Designing a minibinder against UPF0235 protein ASD54_15415

An arginine in a loop, flanked by a serine and a lysine, stands out at the binding site of the target, UPF0235 protein ASD54_15415 from the Rhizobium/Agrobacterium group. All structures and binding outcomes here are computed, not measured.

Target sequence: MSDAGHPVSAYADHIRLSVRLTPNASRDAVEGRETGDDGECWLRARVTSVPEDGKANKALVQLLAKWLRVPKSSISFISGETSRKKILRIEGDPEDLQSKIKSLLAD

Starting binder, 92 residues: SKEKELVKEAKKVLRKFGKEAYKLEEERPSSDKEVFEIALKYAKRYKKVLKKYGLSKKVKKYLAKKFADNVAAYMDDPGEYYAYLVNFIVSN

In silico complex, binder last:
Amino acid sequence: MSDAGHPVSAYADHIRLSVRLTPNASRDAVEGRETGDDGECWLRARVTSVPEDGKANKALVQLLAKWLRVPKSSISFISGETSRKKILRIEGDPEDLQSKIKSLLAD
Amino acid sequence: SKEKELVKEAKKVLRKFGKEAYKLEEERPSSDKEVFEIALKYAKRYKKVLKKYGLSKKVKKYLAKKFADNVAAYMDDPGEYYAYLVNFIVSN
């Protein structure tokens, strides 16, 4: 199934993106998707920022905004601010955003 | 200042924990238990740092939560590990 195990869920005016963040890394990167044993799919990302005072979360938003070419203000947290597994809300046309992410991950 | 020294020492412990936690994650995803075992080593050091400064119970709890928040950033489901670390650091 083309959408099964996808880290993106589409809604009327936004998407939700499931991210597994590694903080304090050697470089910032979006590393691709990972599917767990339970069929859950996560976008793996890493940031150099330490997870102090929201710095790693802020760095993640900056990384994703650059990666997707969307405003930082369109990205917010739904859950996981204090864990490495996070769900983000990204405002915009869900079909456009899904197409962008699909293209970027096919790379 | 005394407060500035405390923050510097406390952050140093957090930064050393972070390097070890990242090293574990670098080759494969670490389990929460593996991260917790590393965190206990650094929780002991962090507790020692806090004891040097004669902190109120309220301030000590705030800083213990800062430590636990940092550790949780490397975990899928911090839950009971989080509570344990906070209680350990606050205890006498």

Every substitution is in the binder. Each design builds on the running best, initially the starting binder, and only improvements carry forward.

1. Binder Y22 lies against target T22, N24 and A25 and hydrogen-bonds to S26 and R46. E25 forms salt bridges with target R20 and R84, and D76 with R84 and K85. Do Y22W, E25L and D76L together damage binding? Result: They do; predicted binding suffers greatly. No reliable bound arrangement emerges. Removing two acids from a basic patch may be responsible, though the bulkier tryptophan could contribute.

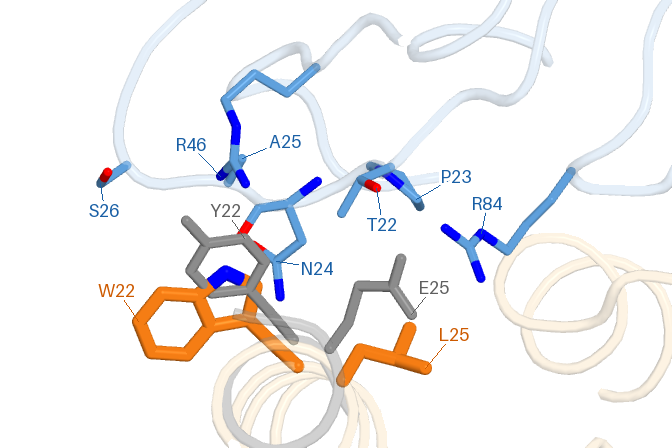
Y22W and E25L near target T22, N24, R46 and R84, with old side chains gray, new ones orange and target residues blue. In every panel, a dashed line is a polar contact in that particular model; the text counts only contacts that most of the models share.

2. Binder E25 and D76 pair with that basic patch, while N70 grazes target P51 and E52. True or false: E25K, N70E and D76S would cost the binder some binding? Result: True, much predicted binding is lost. The binder cannot be placed with confidence. Lysine facing arginines is a plausible cause, but no substitution is isolated.

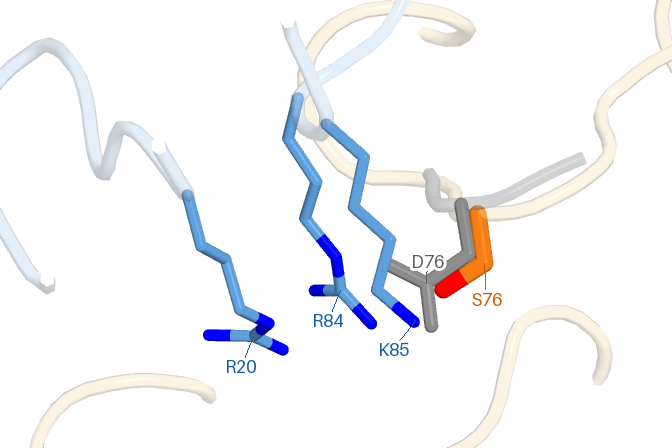
D76S, laid onto the earlier design's pose, with target R20, R84 and K85.

3. Binder K66, in helix 3, forms a salt bridge with target D53. Should I prioritize K66Y when choosing which binders to make? Result: No particular reason; predicted binding is essentially unchanged. Tyrosine rests against D53 and hydrogen-bonds to it, perhaps making up for the charge pair.

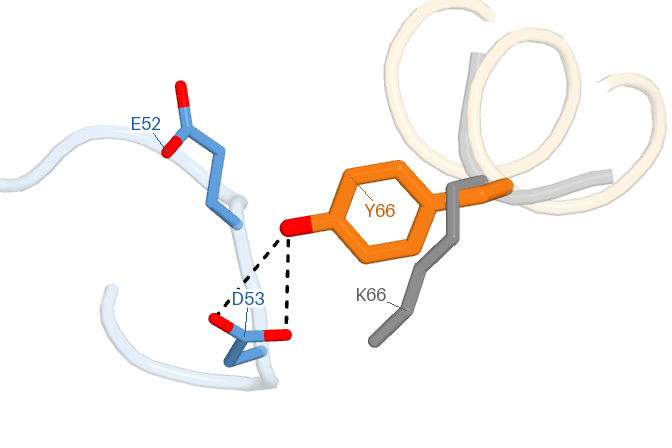
K66Y with target E52 and D53.

4. In binder helix 3, D69 has no lasting target contact and A72 skims target T82, S83 and R84. How does the design with D69N and A72G stack up against the running best? Result: Ahead of it in predicted binding, so both carry forward. N69 brushes target T82, G72 stays in light contact, and binder Y74 gains packing against target N24. Less bulk or charge may let the helix settle better, but neither substitution can claim the credit alone.

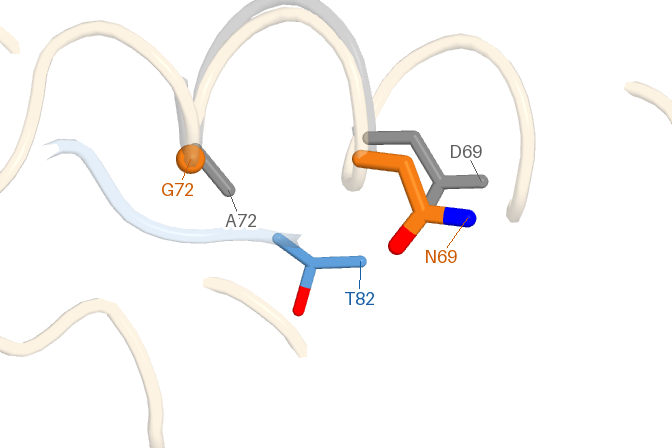
A72G and D69N with target T82.

5. Binder Y74, in helix 3, nestles against target P23, N24 and P51, and its backbone hydrogen-bonds to R84. Is the Y74L design a stronger binder? Result: No, it is predicted to be far weaker. Leucine keeps P23 and the backbone bond but loses N24 and P51, suggesting it cannot span the surface that the ring covers.

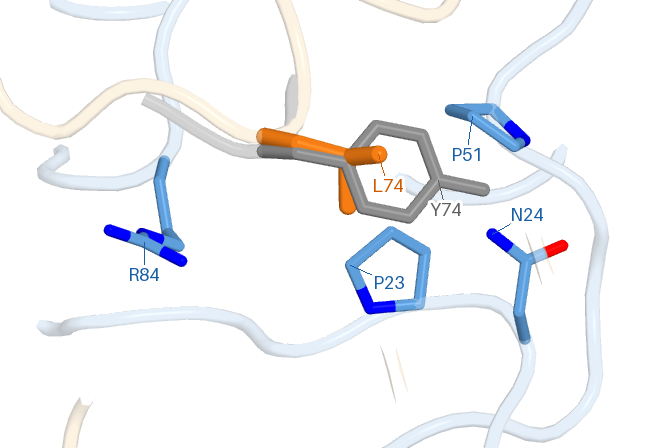
Y74L with target P23, N24, P51 and R84.

6. Binder Y22, in helix 1, covers target T22, N24 and A25 and hydrogen-bonds to R46. Could you say whether the binder attaches better after Y22F? Result: No, it is expected to attach about as before. Phenylalanine keeps the packing without the hydrogen bond, so the hydroxyl appears dispensable.

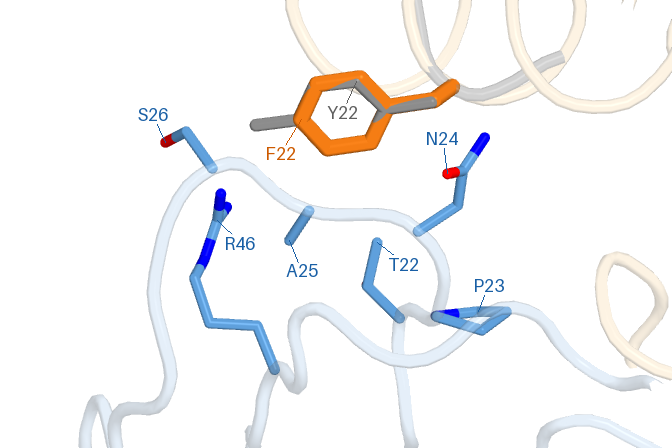
Y22F with target T22, N24, A25 and R46.

7. Binder P29, in a loop, only grazes target R20 and R44. Does P29K damage binding? Result: It doesn't; predicted binding improves, and P29K is kept. Lysine lies along target R20 and E34 and forms a salt bridge with E34. Reaching this acid beside the basic patch probably explains the gain.

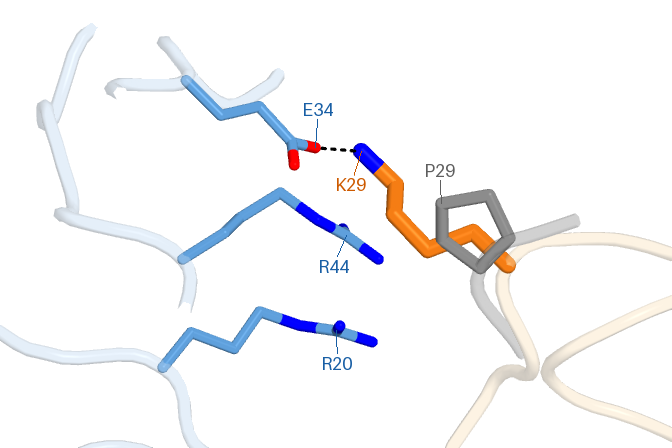
P29K with target R20, E34 and R44.

8. Binder Y22 covers target T22, N24 and A25 and hydrogen-bonds to S26 and R46. A73, in helix 3, sits against target P51. True or false: Y22A with A73L would cost some binding? Result: True, modelled binding falls. A22 retains only N24, while L73 touches target P51, T82 and S83. The missing ring, crowding by leucine, or both may be responsible.

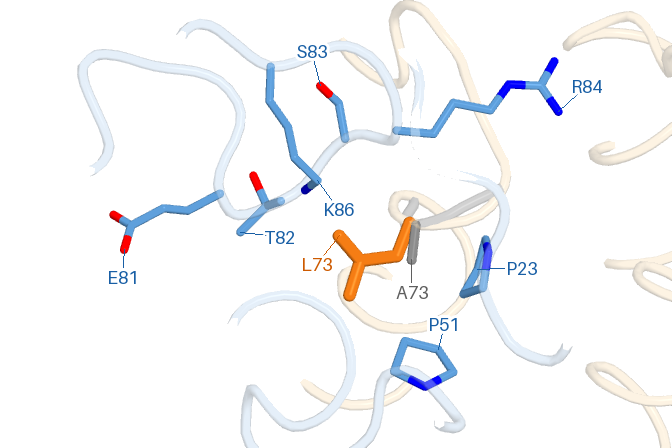
A73L with target P51, T82 and S83.

9. Binder K29 touches target R20 and pairs with E34, while Y74 spans target P23, N24 and P51. Should I prioritize K29R with Y74A? Result: No, deprioritize it; predicted binding falls sharply. R29 keeps the E34 bridge but approaches the like charges of target R20, R44 and R84. A74 keeps only its backbone bond to R84. Design 5 suggests that losing the ring accounts for much of the damage.

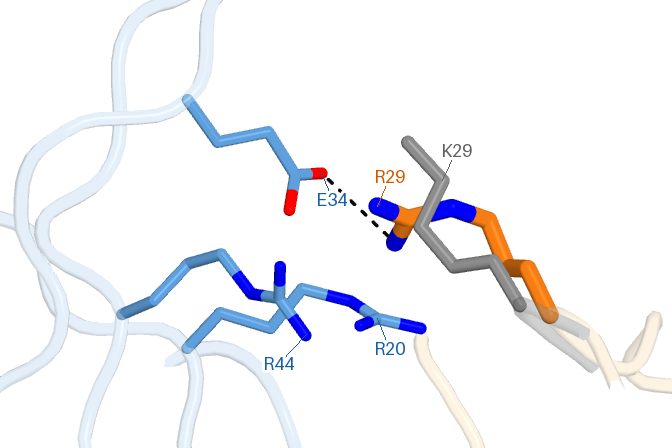
K29R with target R20, E34 and R44.

10. Binder Y82, in helix 4, makes no consistent target contact. How does Y82Q stack up against the running best? Result: Roughly level in computed binding. Glutamine hydrogen-bonds to the backbone of target T82, and nearby contacts form. Binder Y22 and Y74 lose contacts with target S26 and N24 respectively, which may cancel the gains.

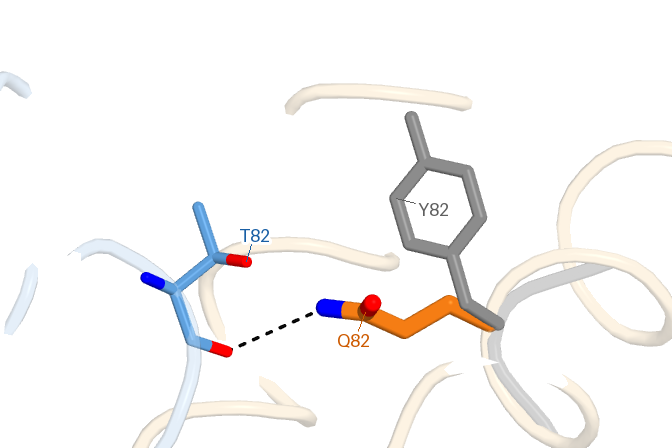
Y82Q with target T82.

11. Binder K29 pairs with target E34, and the binder's loop residue D76 with target R20, R84 and K85. Is the design with K29E and D76N a stronger binder? Result: No, it is predicted to be weaker. E29 faces the like charge of E34. N76 hydrogen-bonds to R84 and touches K85 but forms no salt bridges. Poorer charge matching at either position could explain the drop.

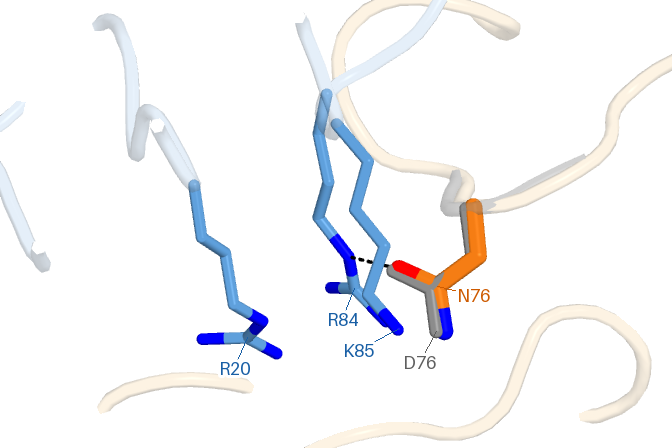
D76N with target R20, R84 and K85.

12. Binder G72 lightly touches target T82, S83 and R84. Could you say whether the binder attaches better after G72M? Result: No, it is expected to attach less well. Methionine makes the same faint contacts, so these do not explain the loss.

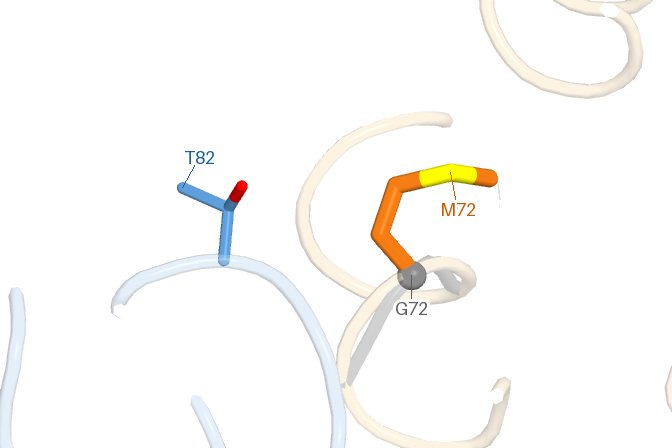
G72M with target T82.

13. Binder G72 remains at the edge of that target loop. Does G72D damage binding? Result: It does; predicted binding suffers. Aspartate only skims the loop, without pairing with target R84. Salt bridges from binder K29 to target E34 and from binder D76 to target R20 disappear, hinting that a side chain here shifts the fit.

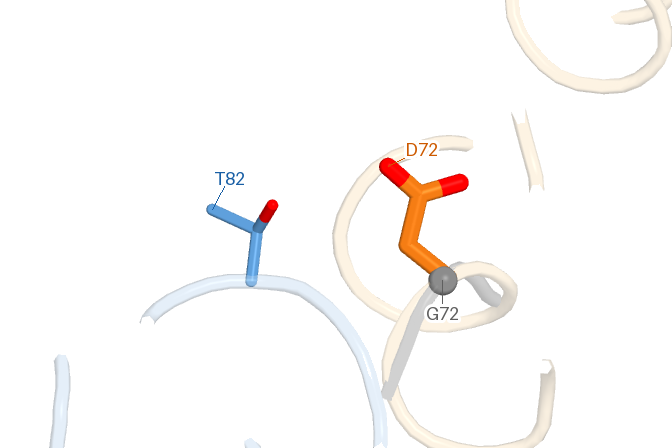
G72D with target T82.

14. Binder L14, in helix 1, grazes target E52; A73 meets target P51; and P78, in a loop, rests on target S83. True or false: L14F, A73V and P78L would cost some binding? Result: True, the predicted loss is large. F14 reaches P51, V73 adds target T82, and L78 loses its hold on S83. Crowding around P51 or a looser binder loop could contribute, but their effects cannot be separated.

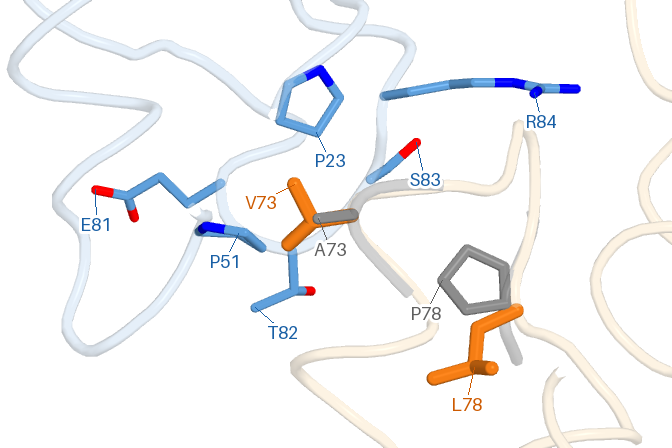
A73V and P78L with target P51, T82 and S83.

15. In binder helix 1, A10 and E20 have no persistent target contacts, while E25 forms salt bridges with target R20, R44 and R84. Should I prioritize A10L, E20K and E25I together? Result: Yes, prioritize them; predicted binding rises, and all three carry forward. L10 and K20 remain off the interface, I25 leans against target R84, and binder Y74 gains a hydrogen bond to target N24. Isoleucine may suit the arginine's hydrocarbon stem, or the other substitutions may help indirectly.

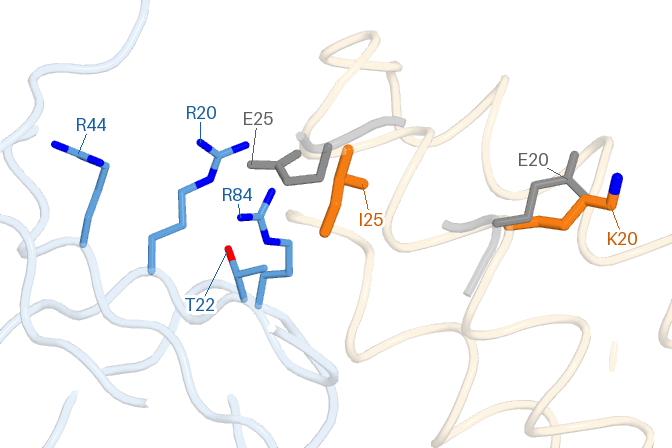
E25I and E20K with target R20, T22, R44 and R84.

16. Binder Y22 contacts target T22, N24, A25 and R46; K66 pairs with target D53; and M75, in a loop, hydrogen-bonds backbone to backbone with target R84. How does the design with Y22L, K66H and M75D stack up against the running best? Result: Far behind it in predicted binding. No dependable complex emerges. Disturbing three contact points at once may be too much, though the individual effects are unknown.

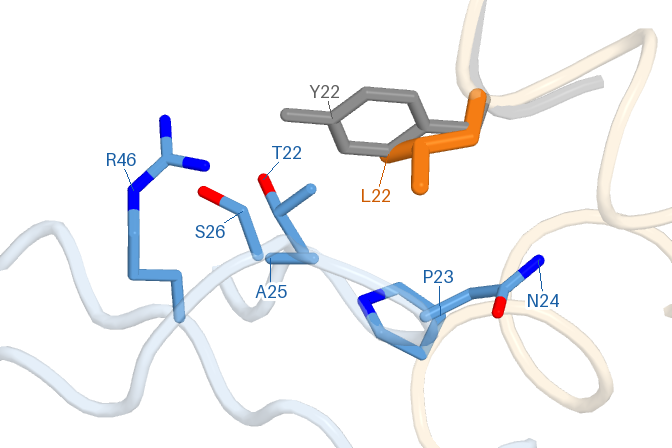
Y22L, laid onto the earlier design's pose, with target T22, N24, A25 and R46.

17. Binder Y74 lies across target P23, N24 and P51 and hydrogen-bonds to N24. Is the Y74Q design a stronger binder? Result: No, it is modelled as much weaker. Glutamine only brushes those residues and target R84. A flexible polar chain probably cannot replace a flat aromatic face against two prolines.

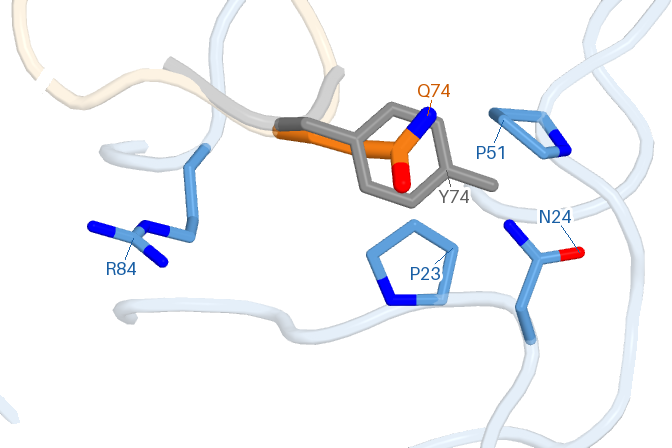
Y74Q with target P23, N24, P51 and R84.

18. Binder A73 rests against target P51. Could you say whether the binder attaches better after A73I? Result: No, it is predicted to attach less well. Isoleucine adds contacts with target P23 and T82, but hydrogen bonds from binder Y22 to target R46 and from binder N70 to the P51 backbone vanish. The extra bulk may wedge the surfaces apart.

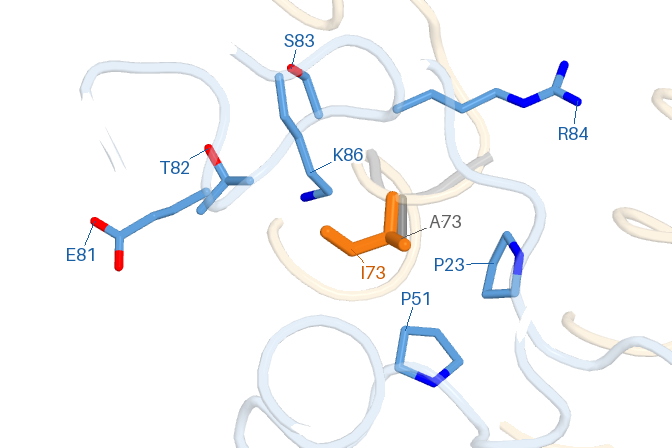
A73I with target P23, P51 and T82.

The best overall is design 15, which carries A10L, E20K, E25I, P29K, D69N and A72G and is predicted to bind far better than the start, with a confidently modelled interface.

Final sequence: SKEKELVKELKKVLRKFGKKAYKLIEERKSSDKEVFEIALKYAKRYKKVLKKYGLSKKVKKYLAKKFANNVGAYMDDPGEYYAYLVNFIVSN

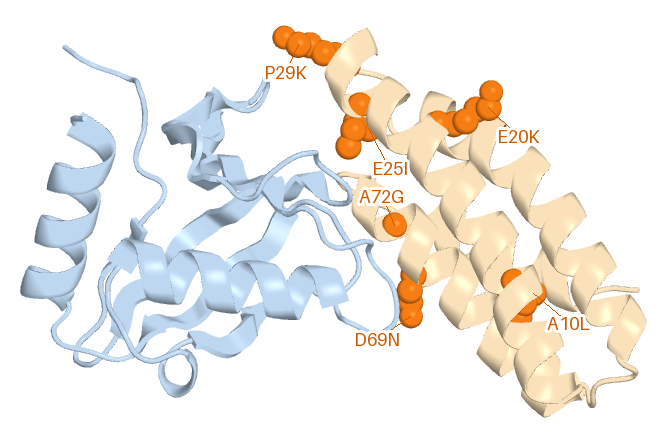
The final complex, with the target pale blue, the binder pale orange and side chains that differ from the start as orange spheres.

Against this target, the predictions favor two aromatic anchors. Binder Y74 spans target P23, N24 and P51, and every replacement tried fares far worse. Binder position 22 covers target T22, N24 and A25, with tyrosine or phenylalanine serving about equally. Beside Y74, the predictions favor small binder residues: glycine at 72, introduced together with N69, and alanine at 73.

Around these, the favored binder sets D76 near target R20 and K85, and bonds its M75 backbone to target R84. Designs replacing D76 all fare worse, though always with other substitutions. Lysine at binder 29 helps, probably by reaching target E34, although that pair is not among the final interface's main contacts. Binder 66 accepts lysine or tyrosine opposite target D53, and binder 25 can be isoleucine against target R84, at least alongside A10L and E20K. The predictions argue against removing either ring, giving up the acid at 76, or enlarging positions 72 and 73, even when a larger side chain adds contacts.